Editing a nanobody against cell division protein ZapA

Our starting design is a nanobody modelled against ZapA from an unclassified Elusimicrobiota bacterium, possibly just one domain of that protein. Every structure here is a model, and computation alone decides whether an edit strengthens, weakens or preserves binding.

Target: MTGNEVQVKIKSRTLTPSVDGLGPLEITTIANQVEKKIDEIEKKTQIPDTSKLALMAAFEFATELYNLKQKSETTKEADLRKIDELVEKLESSLDKQLF

Starting nanobody: QVQLQESGGGLVQAGGSLRLSCAASGNTSNILATGWYRQAPGKEREFVASIVSESTTAYADSVKGRFTISRDNAKNTVYLQMNSLKPEDTAVYYCAVLTRPSPGSPGLEDYWGQGTQVTVSS

A model of the two together, with the target as the first chain:
Amino acid sequence: MTGNEVQVKIKSRTLTPSVDGLGPLEITTIANQVEKKIDEIEKKTQIPDTSKLALMAAFEFATELYNLKQKSETTKEADLRKIDELVEKLESSLDKQLF
Amino acid sequence: QVQLQESGGGLVQAGGSLRLSCAASGNTSNILATGWYRQAPGKEREFVASIVSESTTAYADSVKGRFTISRDNAKNTVYLQMNSLKPEDTAVYYCAVLTRPSPGSPGLEDYWGQGTQVTVSS
Repeated sequence: MTGNEVQVKIKSRTLTPSVDGLGPLEITTIANQVEKKIDEIEKKTQIPDTSKLALMAAFEFATELYNLKQKSETTKEADLRKIDELVEKLESSLDKQLF
Repeated sequence: QVQLQESGGGLVQAGGSLRLSCAASGNTSNILATGWYRQAPGKEREFVASIVSESTTAYADSVKGRFTISRDNAKNTVYLQMNSLKPEDTAVYYCAVLTRPSPGSPGLEDYWGQGTQVTVSS
């Protein structure tokens, strides 16, 4: 299944993440983003509990994903409506020329 | 575009040490991560180690504790310190970088060096 496992360290904790479609360099990059988020929250809140900071970081990432999904759906709907409008205009132009 | 030059390979006795270097040039500001891979004869290329910052590193479980990856940002150079070398570590070692999307290249891209031979004799 997995060949040589990738061990990454975040805030002194060793993890062995396995993510389909991601290579070791992408996994390392993501680990850095997680550590930076935890550090940012620690600086802002002054909370000393790393477990609580990690949950707060997870919540922020989940919020970003939720917002990204909503933005993507809105863009897709707008694109589809624009395509429908173009098709409607083209069909109208064709009917006009035939008659 | 990023160019990579590996150096530091060679022949070493089991239990010995080597330090590999990977010097990057070109659009180095786009580099997200730098890593080392290796390929032994008759085997698939496998991950060894990677670094984004001094505190963000990753290792294959087969080399953890023996190899240390580090970087010198002033020289755009990444190092792989290999200690307690074993004959099983014999391979061509490749440096690779992951770069961020940019105009004309909308996805993440990998760039590879040409490799440096490491031979560990028993």

Numbering runs sequentially along each chain, without an antibody scheme. The nanobody lies across a target helix and a neighbouring strand. Its CDR1 and CDR3 meet the helix at Leu25, Glu26 and Thr29, while CDR2 covers Thr28, Ala31 and Asn32 and pairs with the strand's backbone at Gln7. Framework residues rest on the target's Val6 and Pro24. Each mutant is made from, and compared with, the best so far, which we call the working design.

1. Val52, in the binder's CDR2, rests against the target's Thr28 and Asn32. How does Val52→Ala affect the predicted favourability of binding? It goes up, and we keep the edit. Alanine reaches the same residues, so a smaller side chain probably lets the loop settle more comfortably against the helix.

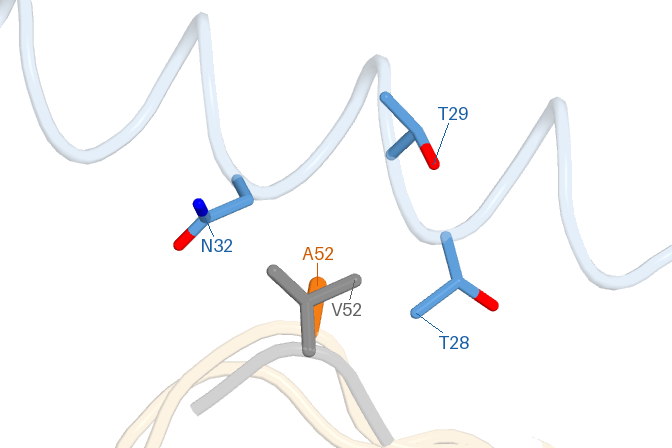
Val52→Ala beside the target's Thr28, Thr29 and Asn32, with the old side chain gray, the new one orange and target residues blue. Throughout, dashed lines are the polar contacts of just the one model drawn; the text follows the consensus of the predictions, so the two can differ.

2. The binder's Thr56 touches target Ala31 and hydrogen-bonds to Asn32 and Glu35, while its Asp110 has no steady partner. Is the mutant with Thr56→Val and Asp110→Tyr predicted to be the better binder? Yes, and both edits carry forward. Valine trades those hydrogen bonds for packing on the same patch. Tyrosine covers target Leu25 and Glu26, hydrogen-bonding to the latter. Removing an acid near Glu26 may also help, but we cannot divide the credit.

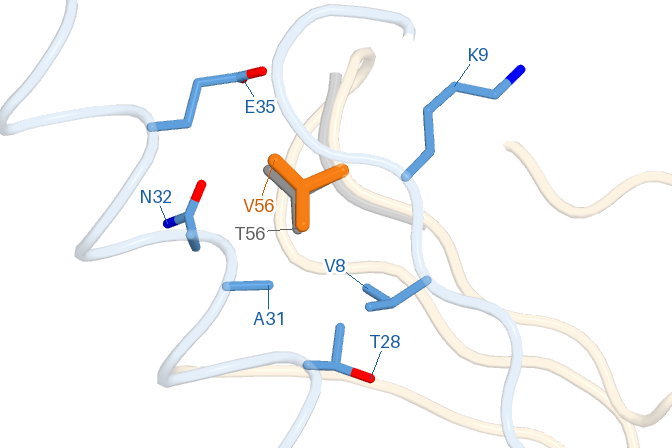
Thr56→Val with the target's Ala31, Asn32 and Glu35.

3. The binder's Gly35 grazes target Leu25, and its Ser50 lies against Thr28 and hydrogen-bonds to it. Do Gly35→Glu and Ser50→Gly improve the fit? No, predicted binding is far worse. The mutant finds no reliable placement, so we have no contacts to read. Forcing a charge beside a leucine while removing a hydrogen bond could explain it.

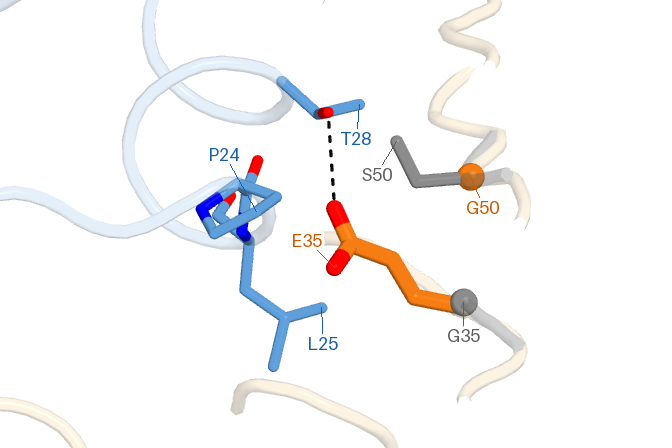
Gly35→Glu and Ser50→Gly near the target's Pro24, Leu25 and Thr28.

4. The binder's Leu98 sits on target Leu25 and Glu26, and its Gly35 only skims Leu25. With Gly35→Ala and Leu98→Tyr, is the mutant expected to bind less well? Yes, much less well. Alanine now presses on Leu25, and tyrosine extends to Thr29. Added contact need not mean a better fit, and either edit may crowd the helix.

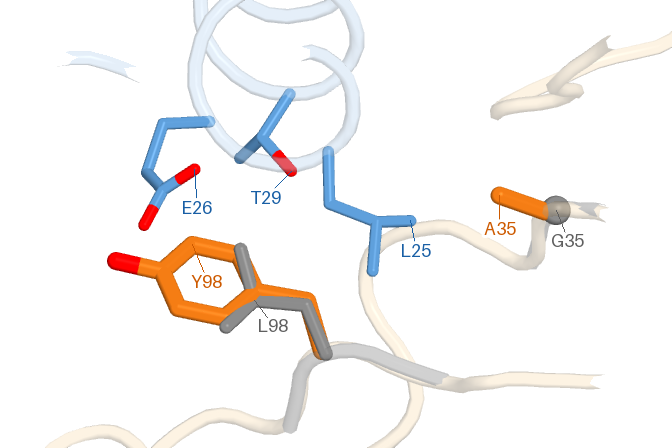
Leu98→Tyr and Gly35→Ala by the target's Leu25, Glu26 and Thr29.

5. The binder's Val56 covers target Ala31, Asn32 and Glu35, and its Tyr110 hydrogen-bonds to Glu26. What do Val56→Asn and Tyr110→Phe do to predicted affinity? It falls sharply. Asparagine bonds to the backbone of target Lys9 but leaves Glu35, and binder Thr57 loses its own backbone bond with Lys9. Phenylalanine keeps the packing but has no hydroxyl for Glu26. Either loss could matter.

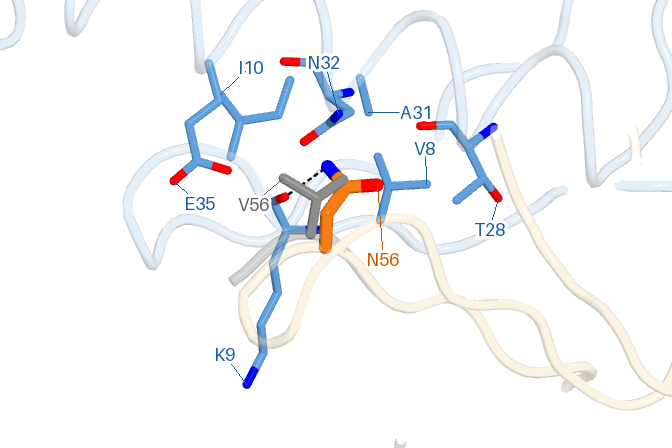
Val56→Asn among the target's Lys9, Ala31, Asn32 and Glu35.

6. Return to the binder's Leu98, against target Leu25 and Glu26. Is Leu98→His predicted to make a better binder? No, a worse one. Histidine keeps those partners and adds a hydrogen bond to Thr29, which apparently does not repay placing a polar ring where leucine met leucine.

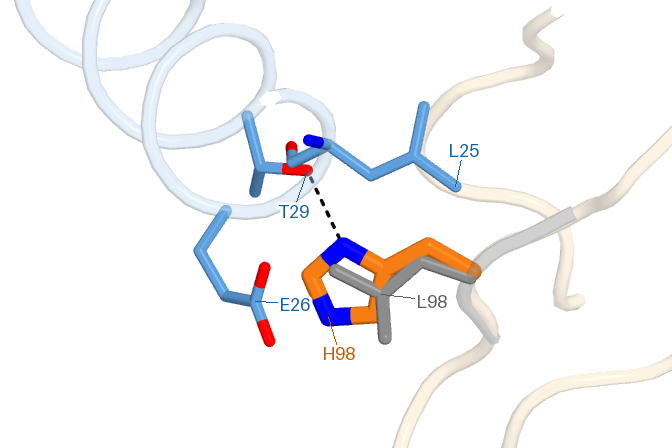
Leu98→His beside the target's Leu25, Glu26 and Thr29.

7. The binder's Ser50 bonds to target Thr28, and its Leu98 leans on Leu25 and Glu26. Do Ser50→Gly and Leu98→Phe make the surfaces more complementary? No, modelled binding worsens. Glycine gives up the hydrogen bond, phenylalanine reaches Thr29, and binder Ala33 slips off Thr28. This mutant still docks with Gly50, which casts suspicion on the binder's Glu35 in mutant 3.

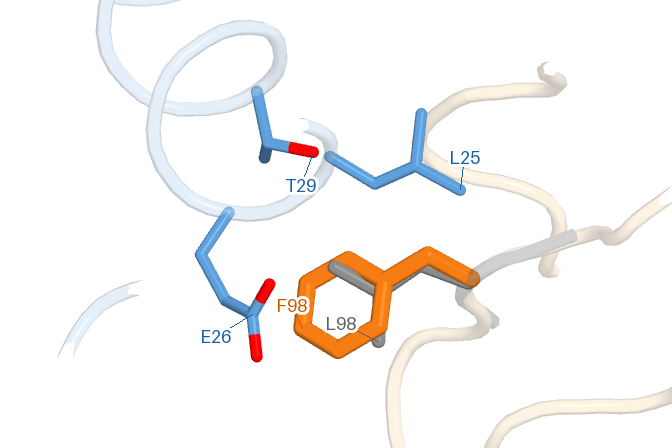
Leu98→Phe with the target's Leu25, Glu26 and Thr29.

8. The binder's Ala33 nestles against target Leu25 and Thr28. Does Ala33→Tyr weaken predicted binding? Yes, severely. No dependable docking emerges, most likely because a large ring cannot fit so close to the helix.

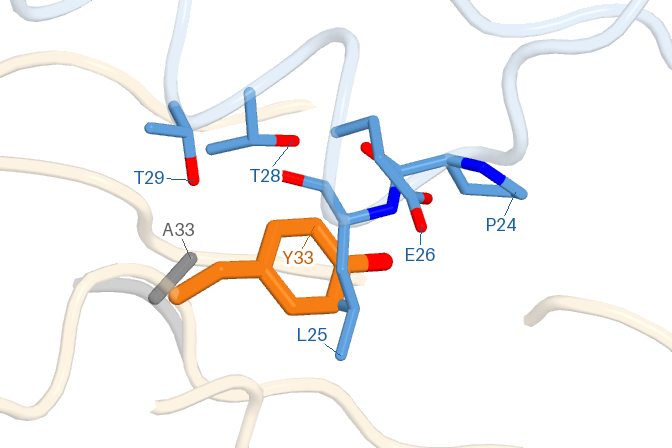
Ala33→Tyr laid onto the working design's pose, near the target's Leu25, Thr28 and Thr29.

9. The binder's Ala58 touches Val8 on the target strand. How does computed binding respond to Ala58→Tyr? It becomes less favourable. Tyrosine spreads over target Val6, Gln7, Val8 and Pro24, but binder Phe47 loses Val6 and binder Asp61 loses a hydrogen bond to Gln7. The ring seems to displace its neighbours.

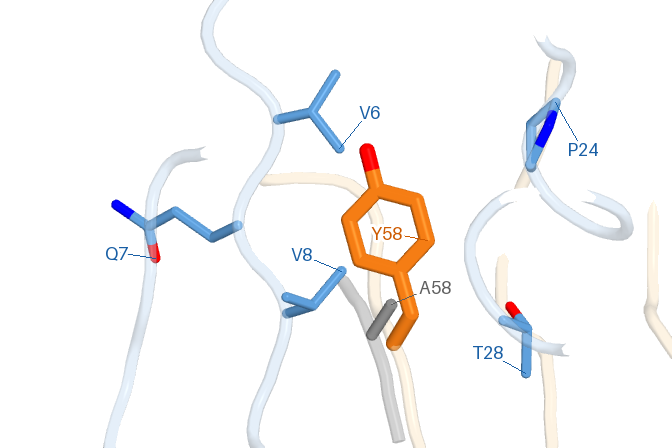
Ala58→Tyr among the target's Val6, Gln7, Val8 and Pro24.

10. The binder's Ala33 meets target Leu25 and Thr28, and its Tyr59 pairs backbones with Gln7. Do Ala33→Ser and Tyr59→Trp give a better predicted binder? Yes, and both join the working design. Serine, still small, hydrogen-bonds to target Thr29 and the backbone of Leu25. Tryptophan keeps the pairing, adds a bond to Gln7, and lies across Gln7, Lys9 and Thr14. Binder Asp61 and Ser62 also gain bonds to target Glu5 and Asn4, respectively. Either edit, or both, may be responsible.

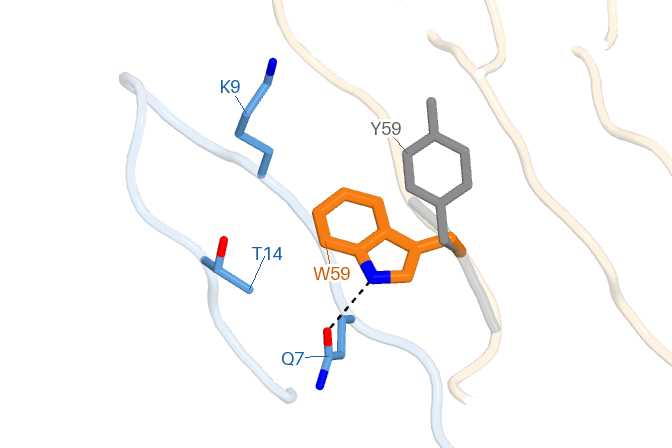
Tyr59→Trp beside the target's Gln7, Lys9 and Thr14.

11. Now the binder's Ser33 bonds to the helix and its Trp59 covers the strand. Do Ser33→Val and Trp59→Tyr improve the match? No, expected binding declines. Valine touches target Leu25 and Thr28 but cannot make serine's hydrogen bonds, and tyrosine retains only the backbone pairing. The bonds just gained to Glu5 and Asn4 vanish too, so the loss may come from either site.

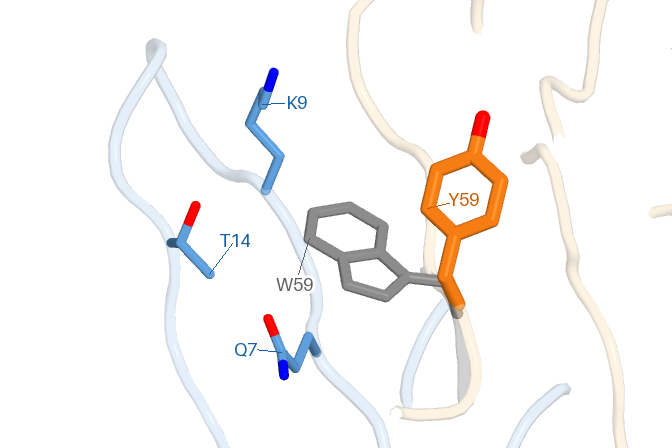
Trp59→Tyr with the target's Gln7, Lys9 and Thr14.

12. The binder's Ser50 holds its hydroxyl against target Thr28. Is the Ser50→Tyr mutant predicted to bind less well? Yes, far less well, and the model cannot place it with confidence. Tyrosine also has a hydroxyl, but on a ring that is probably too large for this space.

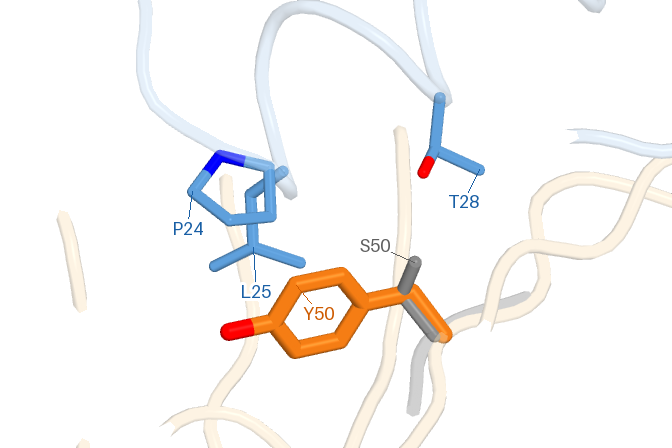
Ser50→Tyr near the target's Pro24, Leu25 and Thr28.

13. The binder's Leu32 contacts target Thr29, and its Ser50 bonds to Thr28. Where do Leu32→Tyr and Ser50→His take predicted affinity? Steeply down. Again no trustworthy complex forms. A ring at position 50 is the natural suspect, though Tyr32 may contribute.

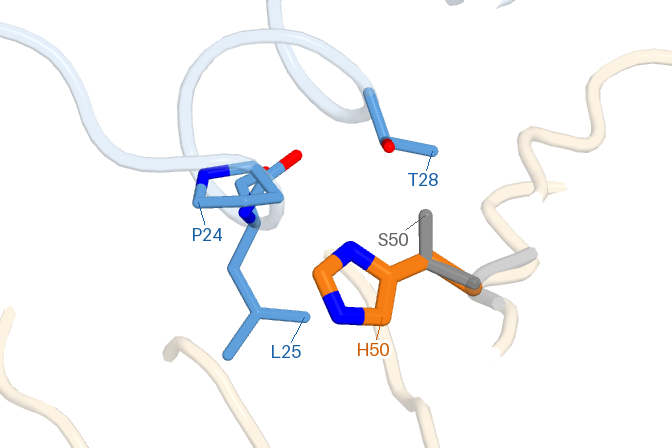
Ser50→His near the target's Pro24, Leu25 and Thr28.

14. The binder's Leu32 and Ala58 offer nonpolar surfaces to target Thr29 and Val8, respectively. Are Leu32→Ser and Ala58→Asp predicted to do better? No, far worse. Serine hydrogen-bonds to Thr29, and aspartate to Thr28 and the Gln7 backbone, but the binder's contacts with target Asn4 disappear. Stripping water from a charge beside Val8 may cost more than the new bonds return.

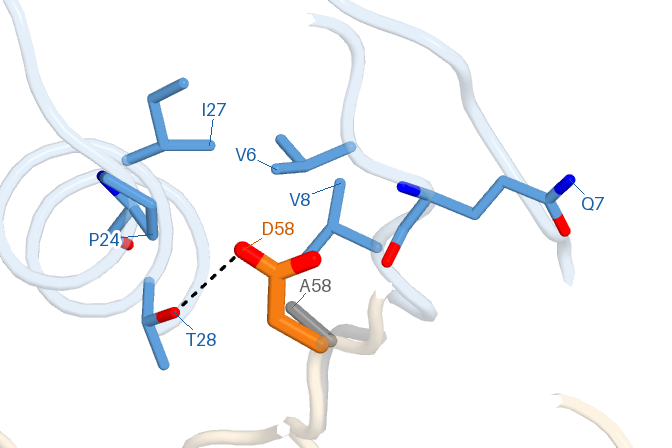
Ala58→Asp among the target's Gln7, Val8 and Thr28.

15. The binder's Thr57 pairs backbones with target Lys9, and its Ala58 touches Val8. Do Thr57→His and Ala58→Val improve complementarity? No, computed binding weakens. Histidine preserves the pairing, and valine adds target Val6 and Thr28, yet some contacts with Asn4 go, as does binder Ser53's bond to Asn32. Even modest bulk at 58 may shift the loop, though histidine is not cleared.

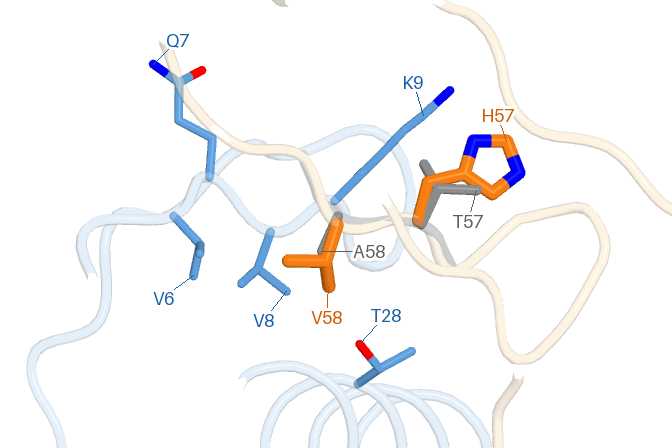
Ala58→Val and Thr57→His along the target's Val6, Gln7, Val8 and Lys9.

16. The binder's Ala52 meets target Thr28 and Asn32, and its Leu98 meets Leu25 and Glu26. Do Ala52→Leu and Leu98→Ile leave predicted binding weaker? Yes, much weaker. Leucine contacts Thr29 in place of Thr28, and binder Ser53 loses its bond to Asn32, while isoleucine keeps the old partners. Crowding at 52 would agree with mutant 1, although isoleucine's branching could also hurt.

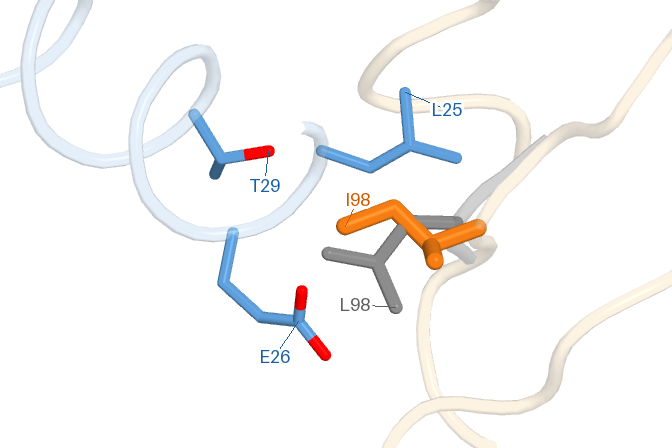
Leu98→Ile beside the target's Leu25, Glu26 and Thr29.

17. The binder's Ile51 scarcely reaches target Thr28, and its Tyr110 covers Leu25 and bonds to Glu26. How do Ile51→Phe and Tyr110→Trp affect modelled affinity? It drops. Phenylalanine gains no contact, tryptophan packs without bonding to Glu26, and the contacts with target Asn4 lapse. The missing Glu26 bond is a plausible cause, but it is not isolated.

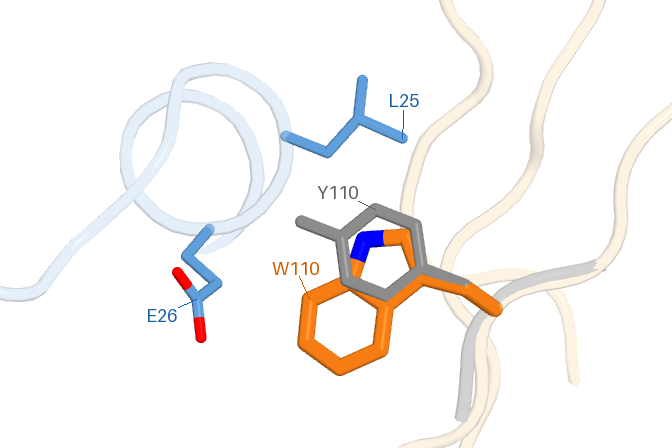
Tyr110→Trp with the target's Leu25 and Glu26.

18. Consider the binder's Tyr110 alone, lying over target Leu25 and Glu26. Is Tyr110→Arg predicted to be the better binder? No, it is comparable, so tyrosine stays. Arginine forms a salt bridge with Glu26, which seems to offset the loss of the ring's packing and the contacts with target Asn4.

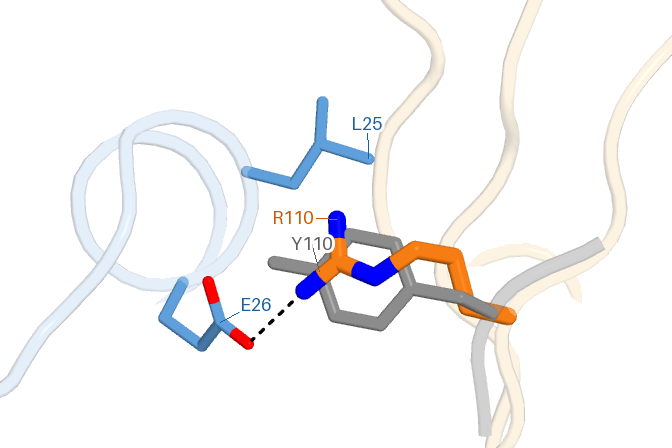
Tyr110→Arg with the target's Leu25 and Glu26.

The best design overall is mutant 10, carrying Ala33→Ser, Val52→Ala, Thr56→Val, Tyr59→Trp and Asp110→Tyr. It is predicted to bind far better than the start, with moderate confidence in the modelled interface.

Final nanobody: QVQLQESGGGLVQAGGSLRLSCAASGNTSNILSTGWYRQAPGKEREFVASIASESVTAWADSVKGRFTISRDNAKNTVYLQMNSLKPEDTAVYYCAVLTRPSPGSPGLEYYWGQGTQVTVSS

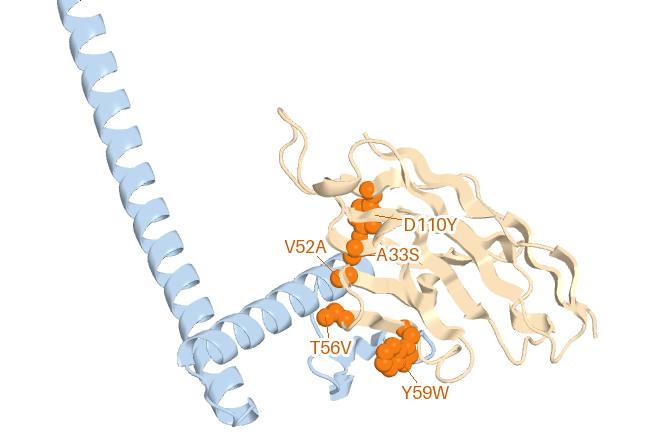
The whole final complex, with the target pale blue, the binder pale orange and side chains that differ from the start as orange spheres.

So what does this target want? Against its helix, the predictions favour small binder residues: serine at 33 and 50, hydrogen-bonding around target Leu25, Thr28 and Thr29, and alanine at 52. They favour leucine at 98 over target Leu25, and at 110 a partner for Glu26, either tyrosine or arginine. Along the strand, they favour backbone pairing through binder positions 57, 59 and 61, with alanine at 58. Valine at 56, tryptophan at 59, serine at 33 and tyrosine at 110 all belong to the best design, though each arrived with a companion edit.

The predictions argue against rings at binder positions 33, 50, 58 and 98 and, less directly, against enlarging Gly35 or Ala52, replacing Leu32 or burying an acid at 58. They repeatedly prefer a side chain that fits the available space to one that simply touches more of the target.